Fitting a minibinder to a hemerythrin-like domain

How does a small protein grip a helical surface where greasy side chains lie among charged ones? It has to cover the nonpolar patches without stranding a charge. Our target, a hemerythrin-like domain-containing protein from Bryobacterales, poses just this problem. Every structure and outcome here is computed, and none is measured.

The target sequence: MIDMIRPETLFGEQGDTLSRPLEHLKACHRRIEERLDTLERIAAHIDSDREEAVAALGRVFAFLDSSGALHTADEEESVFPRLTPRLERAEMSFVAGLEHDHTTAHQLYTELKKRAAEGDYGARFRGVIERLVAHYRKHIAKEDEVLDSLCREKLTPPELAEISQEMVARRHT

The starting binder: DEEEVFKRVLRMALRYLKRVLRDLERTGVPRRRIERQIDFAERLAKEVKDEDFKRYAERKARRFREILRRN

The predicted pose of the binder on its target:
Amino acid sequence: MIDMIRPETLFGEQGDTLSRPLEHLKACHRRIEERLDTLERIAAHIDSDREEAVAALGRVFAFLDSSGALHTADEEESVFPRLTPRLERAEMSFVAGLEHDHTTAHQLYTELKKRAAEGDYGARFRGVIERLVAHYRKHIAKEDEVLDSLCREKLTPPELAEISQEMVARRHT
Amino acid sequence: DEEEVFKRVLRMALRYLKRVLRDLERTGVPRRRIERQIDFAERLAKEVKDEDFKRYAERKARRFREILRRN
């Protein structure tokens, strides 16, 4: 009979991480930044080490399509809806801008996938990587600094628990 | 542009409500949390100048409140 099993013990470190949603979001930013670094290396070596670079690109796509998509959903579906009712106009404008950044990132990512699917690894491919990387780094910096501060100031412990529960549920599907 | 900010945030609120109300049991969101989001969407809709979007948002907010009351 199981008498004293706590949720943290059942889920391990990943369950612990999701129990602290703001820390989880910033940790995900570090993992995304690693893939942005990989994209730069892919662009630099796509001509000289084609097979290896293409394989690395596939792994970056797998990450962005899974963990990256979950990260965006965590913010847009769980964090932003709870945050925006508590914001003043300038702060609300800032969050609206973050949501717009996600749209821009998605458009650039879609273009990158299109270039890769067509076997186009020339100047346009490299240009899309450069724009995506620059855009994403700037976006992450805003989230690490300003969004994180707003969340810590405005969100209550019950709201953070709700976000955590939604993040866990999102990963079960 | 302030108008576009209001419309974007209002769309976020409406998407949240649609998602949560589709599966209330699965999400576990307190009813009071949902009510506050509907109130927020209604407040934002008052700030929107685009009359077609304002009417759409007000209609959706009324529908979401009805769904909540029935569940």
């Amino acid at each position: 009979m199981i008498d004293m099993i706590r949720p943290e013990t059942l889920f391990g470190e990943q369950g612990d991480t999701l129990s602290r949603p703001l820390e989880h979001l910033k940790a995900c930013h570090r993992r995304i930044e690693e893939r942005l670094d990989t994209l730069e290396r892919i662009a630099a070596h796509i001509d000289s080490d084609r097979e290896e670079a293409v394989a690395a690109l596939g792994r970056v796509f797998a990450f962005l399509d899974s963990s990256g998509a979950l990260h965006t959903a965590d913010e847009e579906e769980s964090v932003f809806p709870r945050l925006t009712p508590r914001l003043e106009r300038a702060e609300m404008s800032f969050v609206a801008g973050l949501e717009h950044d996600h749209t821009t990132a998605h458009q650039l990512y879609t273009e990158l996938k299109k270039r890769a699917a067509e076997g186009d690894y020339g100047a346009r491919f490299r240009g899309v990587i450069e724009r995506l990387v620059a855009h994403y780094r700037k976006h992450i910096a805003k989230e690490d600094e300003v969004l994180d501060s707003l969340c810590r100031e405005k969100l209550t412990p019950p709201e953070l628990a709700e976000i955590s529960q939604e993040m866990v549920a999102r990963r079960h599907t | 542009d302030e108008e576009e900010v209001f419309k974007r945030v209002l769309r976020m609120a409406l998407r949240y409500l649609k998602r949560v109300l589709r599966d209330l049991e699965r999400t576990g969101v307190p009813r009071r949390r949902i009510e506050r989001q509907i109130d927020f969407a209604e407040r934002l809709a008052k700030e929107v100048k685009d009359e077609d979007f304002k009417r759409y948002a007000e209609r959706k907010a009324r529908r979401f409140r009805e769904i909540l009351r029935r569940n």

The binder has three helices, and the first two face the target. Positions up to 71 refer to the binder, and higher numbers to the target. Each mutant is compared with the template, the best design so far.

We begin with M12I/R33K. M12, on helix 1, rests against target F80 and E99, while R33, on helix 2, hydrogen-bonds to the P81 backbone but lies against the positive R82. Once these substitutions are introduced, the binder is predicted to bind more tightly. I12 adds contact with P81, and K33 pairs with E162. Snugger packing or relieved repulsion could be responsible. This mutant becomes the template.

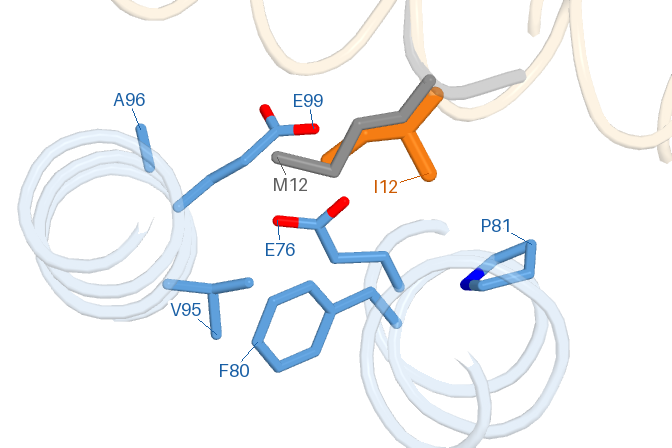
M12I near F80, P81 and E99, with the old side chain gray, the new one orange and target residues blue. In every panel, a dashed line is a polar contact in that particular model; the text counts only contacts that most of the models share.

In G28P/D39E/I67E, the loop residue G28 grazes target E162, while D39 and I67 have no lasting partner. The computed result is essentially no change in affinity. P28 settles against E162 and Q165, apparently to little benefit, and the template stays.

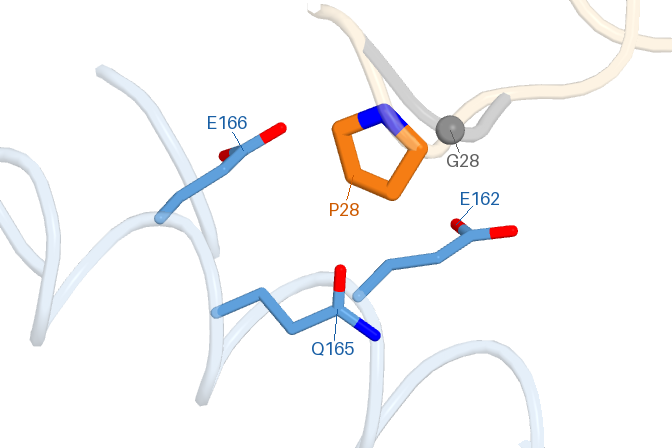
G28P beside target E162, Q165 and E166.

V9N/I12Y alters helix 1, where V9 touches target T84 and I12 covers F80, P81 and E99. In modelled binding, this mutant is severely impaired. The binder docks differently, with N9 hydrogen-bonded to S93 and Y12 against H100. A polar amide and a bulky ring probably fit the original nonpolar patch poorly.

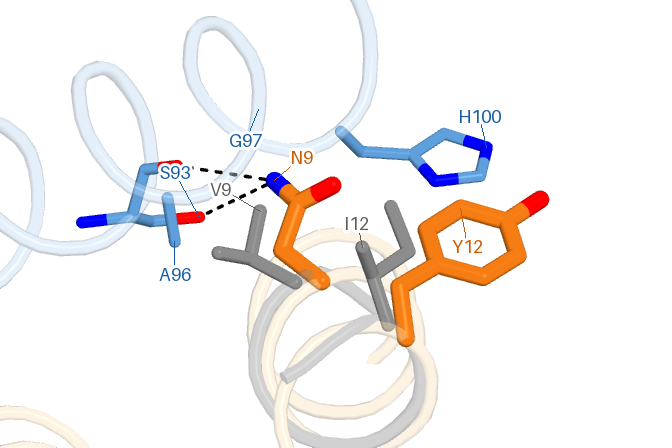
V9N/I12Y near target S93, A96 and H100, with the old binder laid onto the new pose.

I12S/R19Q/K33S replaces I12 on that patch, K33 opposite target E162, and R19, which binds E166 and the E77 backbone from helix 1. The combination badly compromises predicted affinity. S12 and S33 hydrogen-bond to E99 and E162, and Q19 finds no stable partner. Small polar groups seem a poor trade for packing and salt bridges.

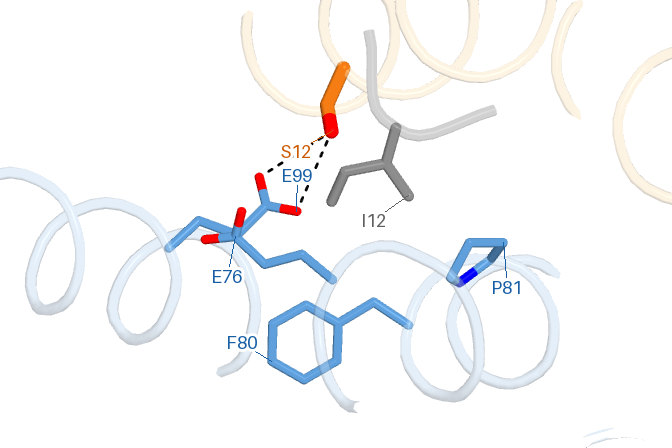
I12S among target E76, F80, P81 and E99.

G28P/F64Y revisits the glycine that brushes target E162 and alters F64, on helix 3 and clear of the target. It has no appreciable effect on predicted binding. Proline again meets E162 and Q165, suggesting that this peripheral contact is worth little. We keep the template.

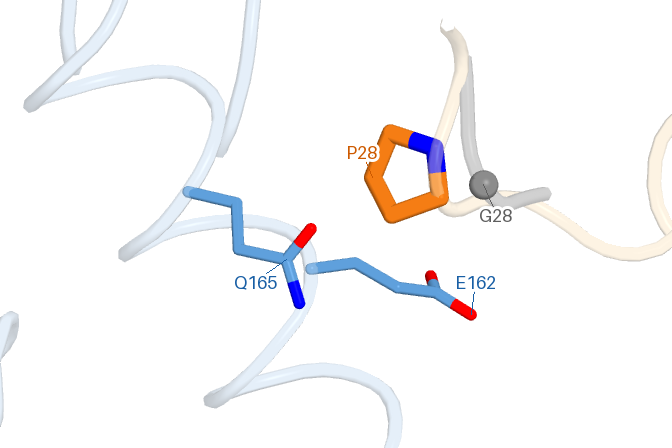
G28P next to target E162 and Q165.

In Y16F/R19M/Q37N, Y16 lies on target P81, R19 bridges to E166, and Q37 hydrogen-bonds to the P81 backbone. With these substitutions, the binder is expected to be neither tighter nor weaker. F16 extends to R82, M19 leans on E166, and the shorter N37 loses the hydrogen bond. Gains may offset losses, but the salt bridge at 19 appears dispensable here. The template stands.

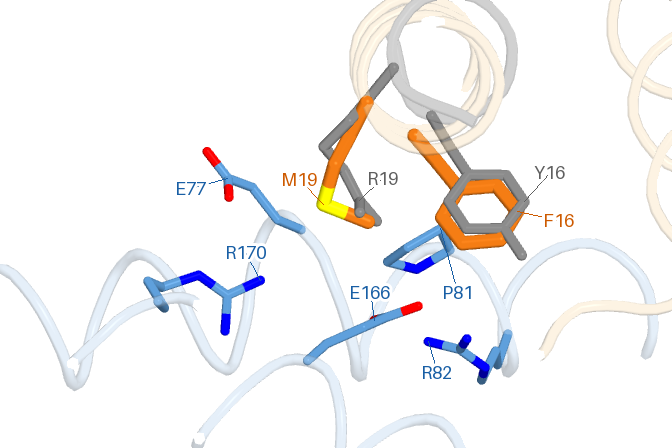
R19M and Y16F with target E77, P81, R82, E166 and R170.

R19F/P30I replaces the same arginine, which holds target E77 and E166 despite nearby R82 and R170, and a loop proline that skims E162. The calculation gives a large loss in affinity. F19 lies against E77, E166 and R170, and I30 makes no sustained contact. A rigid ring may suit these charges less than flexible methionine does, or the loop may need its proline.

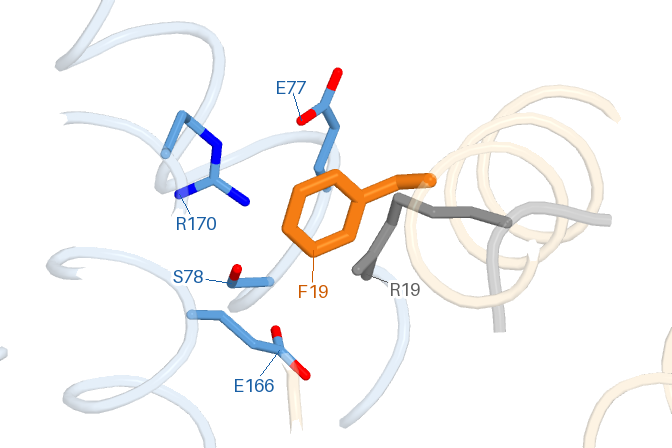
R19F among target E77, S78, E166 and R170.

Y16F/R36K/E51K changes the tyrosine on target P81, along with R36 on helix 2 and E51 on helix 3, neither of which engages the target. Predicted binding is improved. F16 covers both P81 and R82, the new lysines remain unpartnered, and K33 now pairs with E159, though near the positive R86. Better ring packing is plausible, but Y16F also appeared in a neutral mutant, so the credit stays shared. This is our new template.

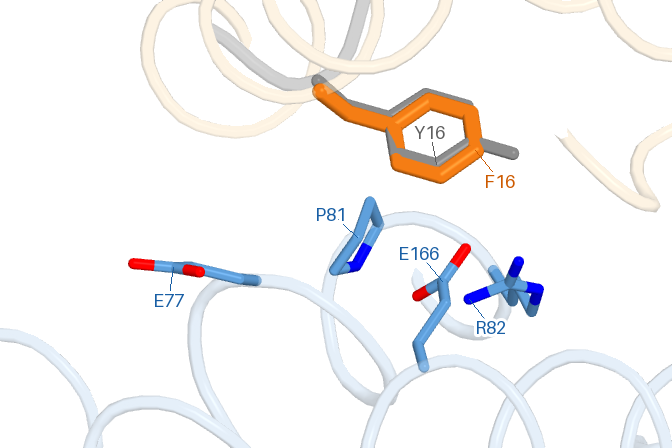
Y16F with target E77, P81, R82 and E166.

Now take E2H/R8S, on helix 1. E2 forms a salt bridge with target R89, while R8 lies along A96, pairs with E99 and hydrogen-bonds to H100. The mutant sharply compromises computed affinity. H2 has no partner and S8 keeps only A96, so the loss of both charge pairs is the likely cause.

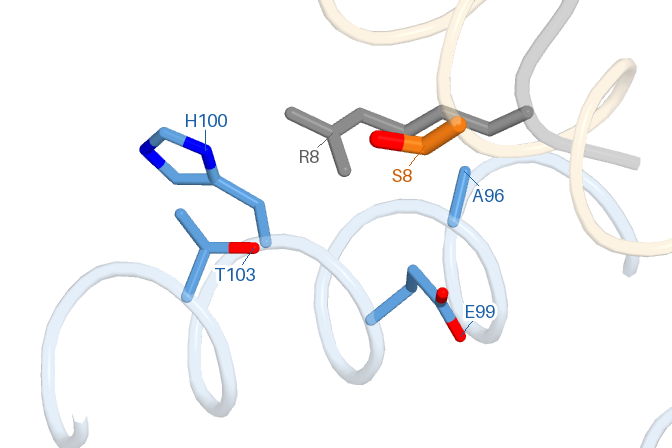
R8S facing target A96, E99, H100 and T103.

R8D/Q37M reverses the charge facing target E99 and removes the amide that binds the P81 backbone. It greatly weakens predicted binding. No reliable bound arrangement emerges, so we cannot read new contacts. Aspartate would presumably repel E99, and methionine cannot replace the hydrogen bond.

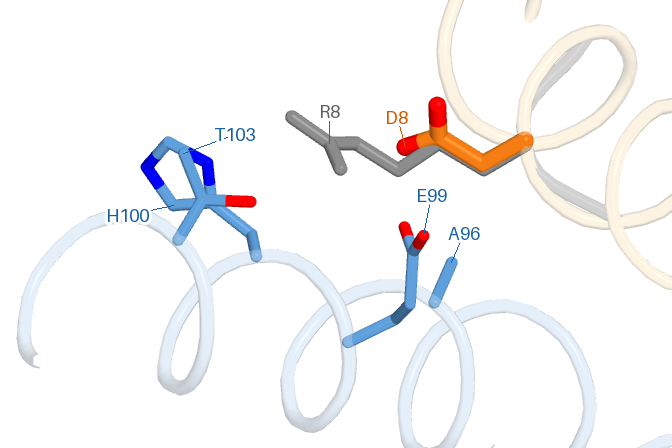
R8D near target A96, E99, H100 and T103, with the mutant laid onto the template's pose.

In V5T/F40W/E47A, V5 sits on target M92, S93 and A96, F40 covers T84, P85 and M92, and E47 pairs with R89. Once these go in, modelled binding is about as tight as before. T5 and W40 keep the same neighbors, probably because they preserve branching and aromatic character. Losing the E47 salt bridge seems tolerable. The template is retained.

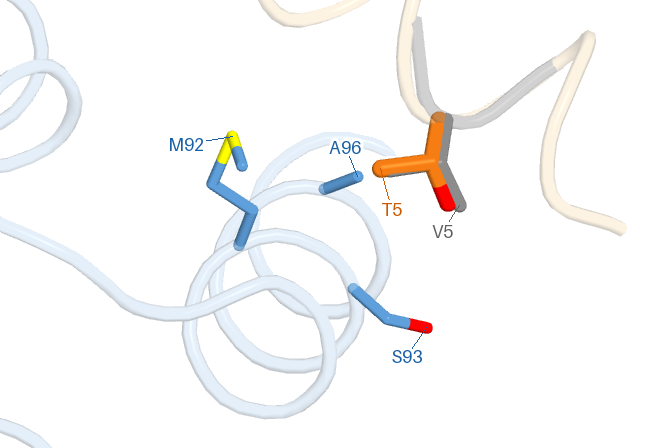
V5T against target M92, S93 and A96.

R8K/I12F/F16Q changes the arginine at target E99 and H100, and the two residues covering F80, P81 and R82. We see a steep loss in predicted affinity, and the binder's placement is too uncertain to assign contacts. As with tyrosine, a ring at 12 may be too bulky, while glutamine offers less nonpolar surface at 16.

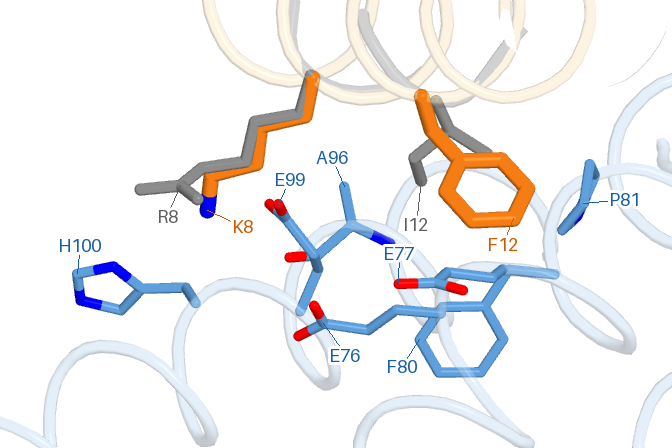
I12F and R8K near target F80, P81, E99 and H100, with the mutant laid onto the template's pose.

R8K/F16W again replaces the arginine on target A96, E99 and H100, and enlarges the ring on P81 and R82. Computed binding is impaired. K8 keeps only A96, and W16 only P81. Positive charge alone seems insufficient at 8, where arginine offers greater reach and more hydrogen-bond donors, though tryptophan may share the blame.

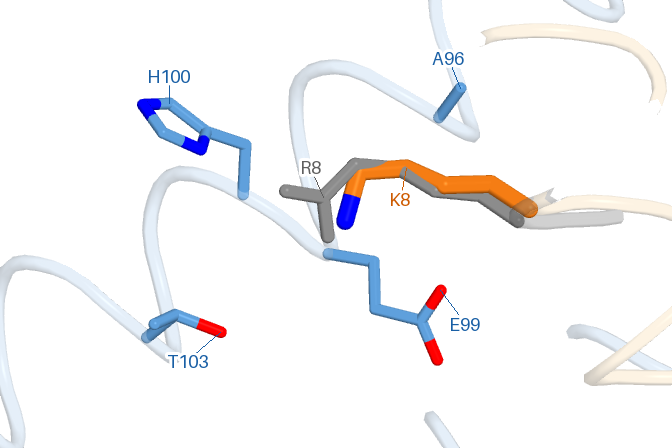
R8K alongside target A96, E99, H100 and T103.

V9A/K33R trims the valine on target T84 and M92 and swaps the lysine paired with E159. These substitutions compromise predicted affinity. A9 no longer reaches T84, and R33 keeps E159 but presses against R82, as in the starting binder. Lost packing and like-charge crowding may both contribute.

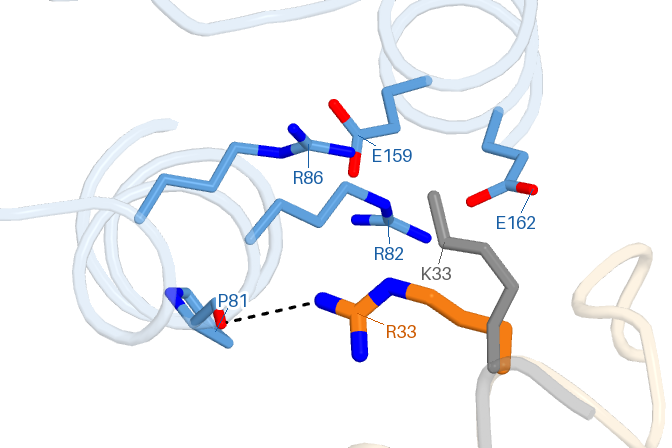
K33R among target P81, R82, R86, E159 and E162.

R19H/P30I/F40H replaces the arginine at target E77 and E166, the proline near E162, and the ring over T84, P85 and M92. It drastically weakens predicted binding, and no trustworthy pose is found. Histidine may be too polar at 40, but P30I was also in an earlier poor mutant, so the cause remains open.

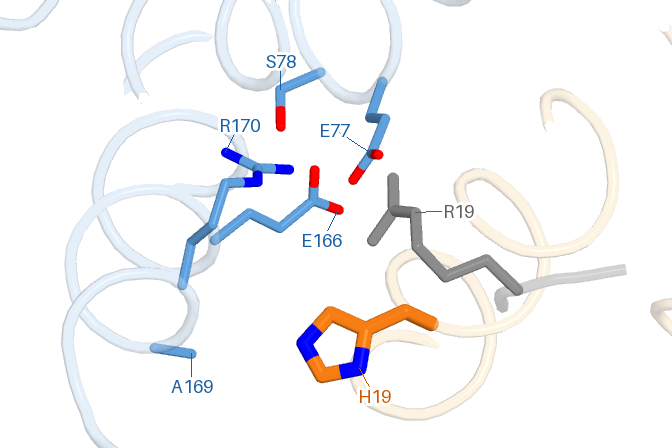
R19H near target E77, E166 and R170, with the mutant laid onto the template's pose.

The best design overall carries M12I/Y16F/R33K/R36K/E51K. It is predicted to bind better than the start, with a confidently modelled interface.

Its sequence: DEEEVFKRVLRIALRFLKRVLRDLERTGVPRRKIEKQIDFAERLAKEVKDKDFKRYAERKARRFREILRRN

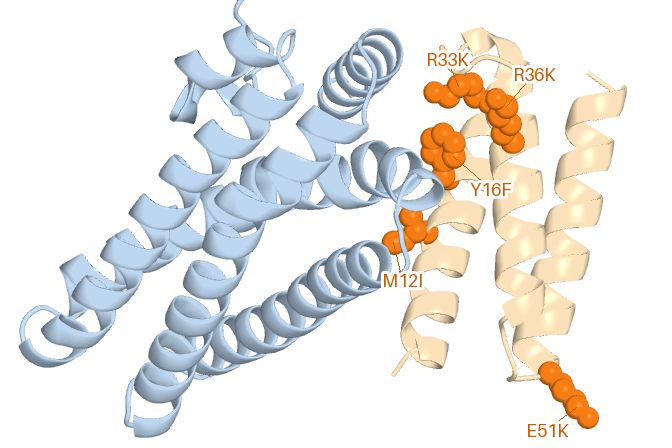
The final complex, with the target pale blue, the binder pale orange and side chains that differ from the start as orange spheres.

So what does this target want? Because substitutions came in groups, each preference is an inference. The predictions favor a nonpolar core over target F80, P81, T84, P85 and M92, supplied by binder valine at 9, isoleucine at 12, phenylalanine at 16 and a large aromatic at 40, with valine or threonine at 5. Around it they favor arginine at 8 for target E99 and H100, glutamate at 2 for R89, lysine at 33 near E159 and E162, and long, flexible arginine or methionine at 19. They argue against rings or serine at 12, small or polar residues at 9, replacing R8 even with lysine, and possibly giving up P30.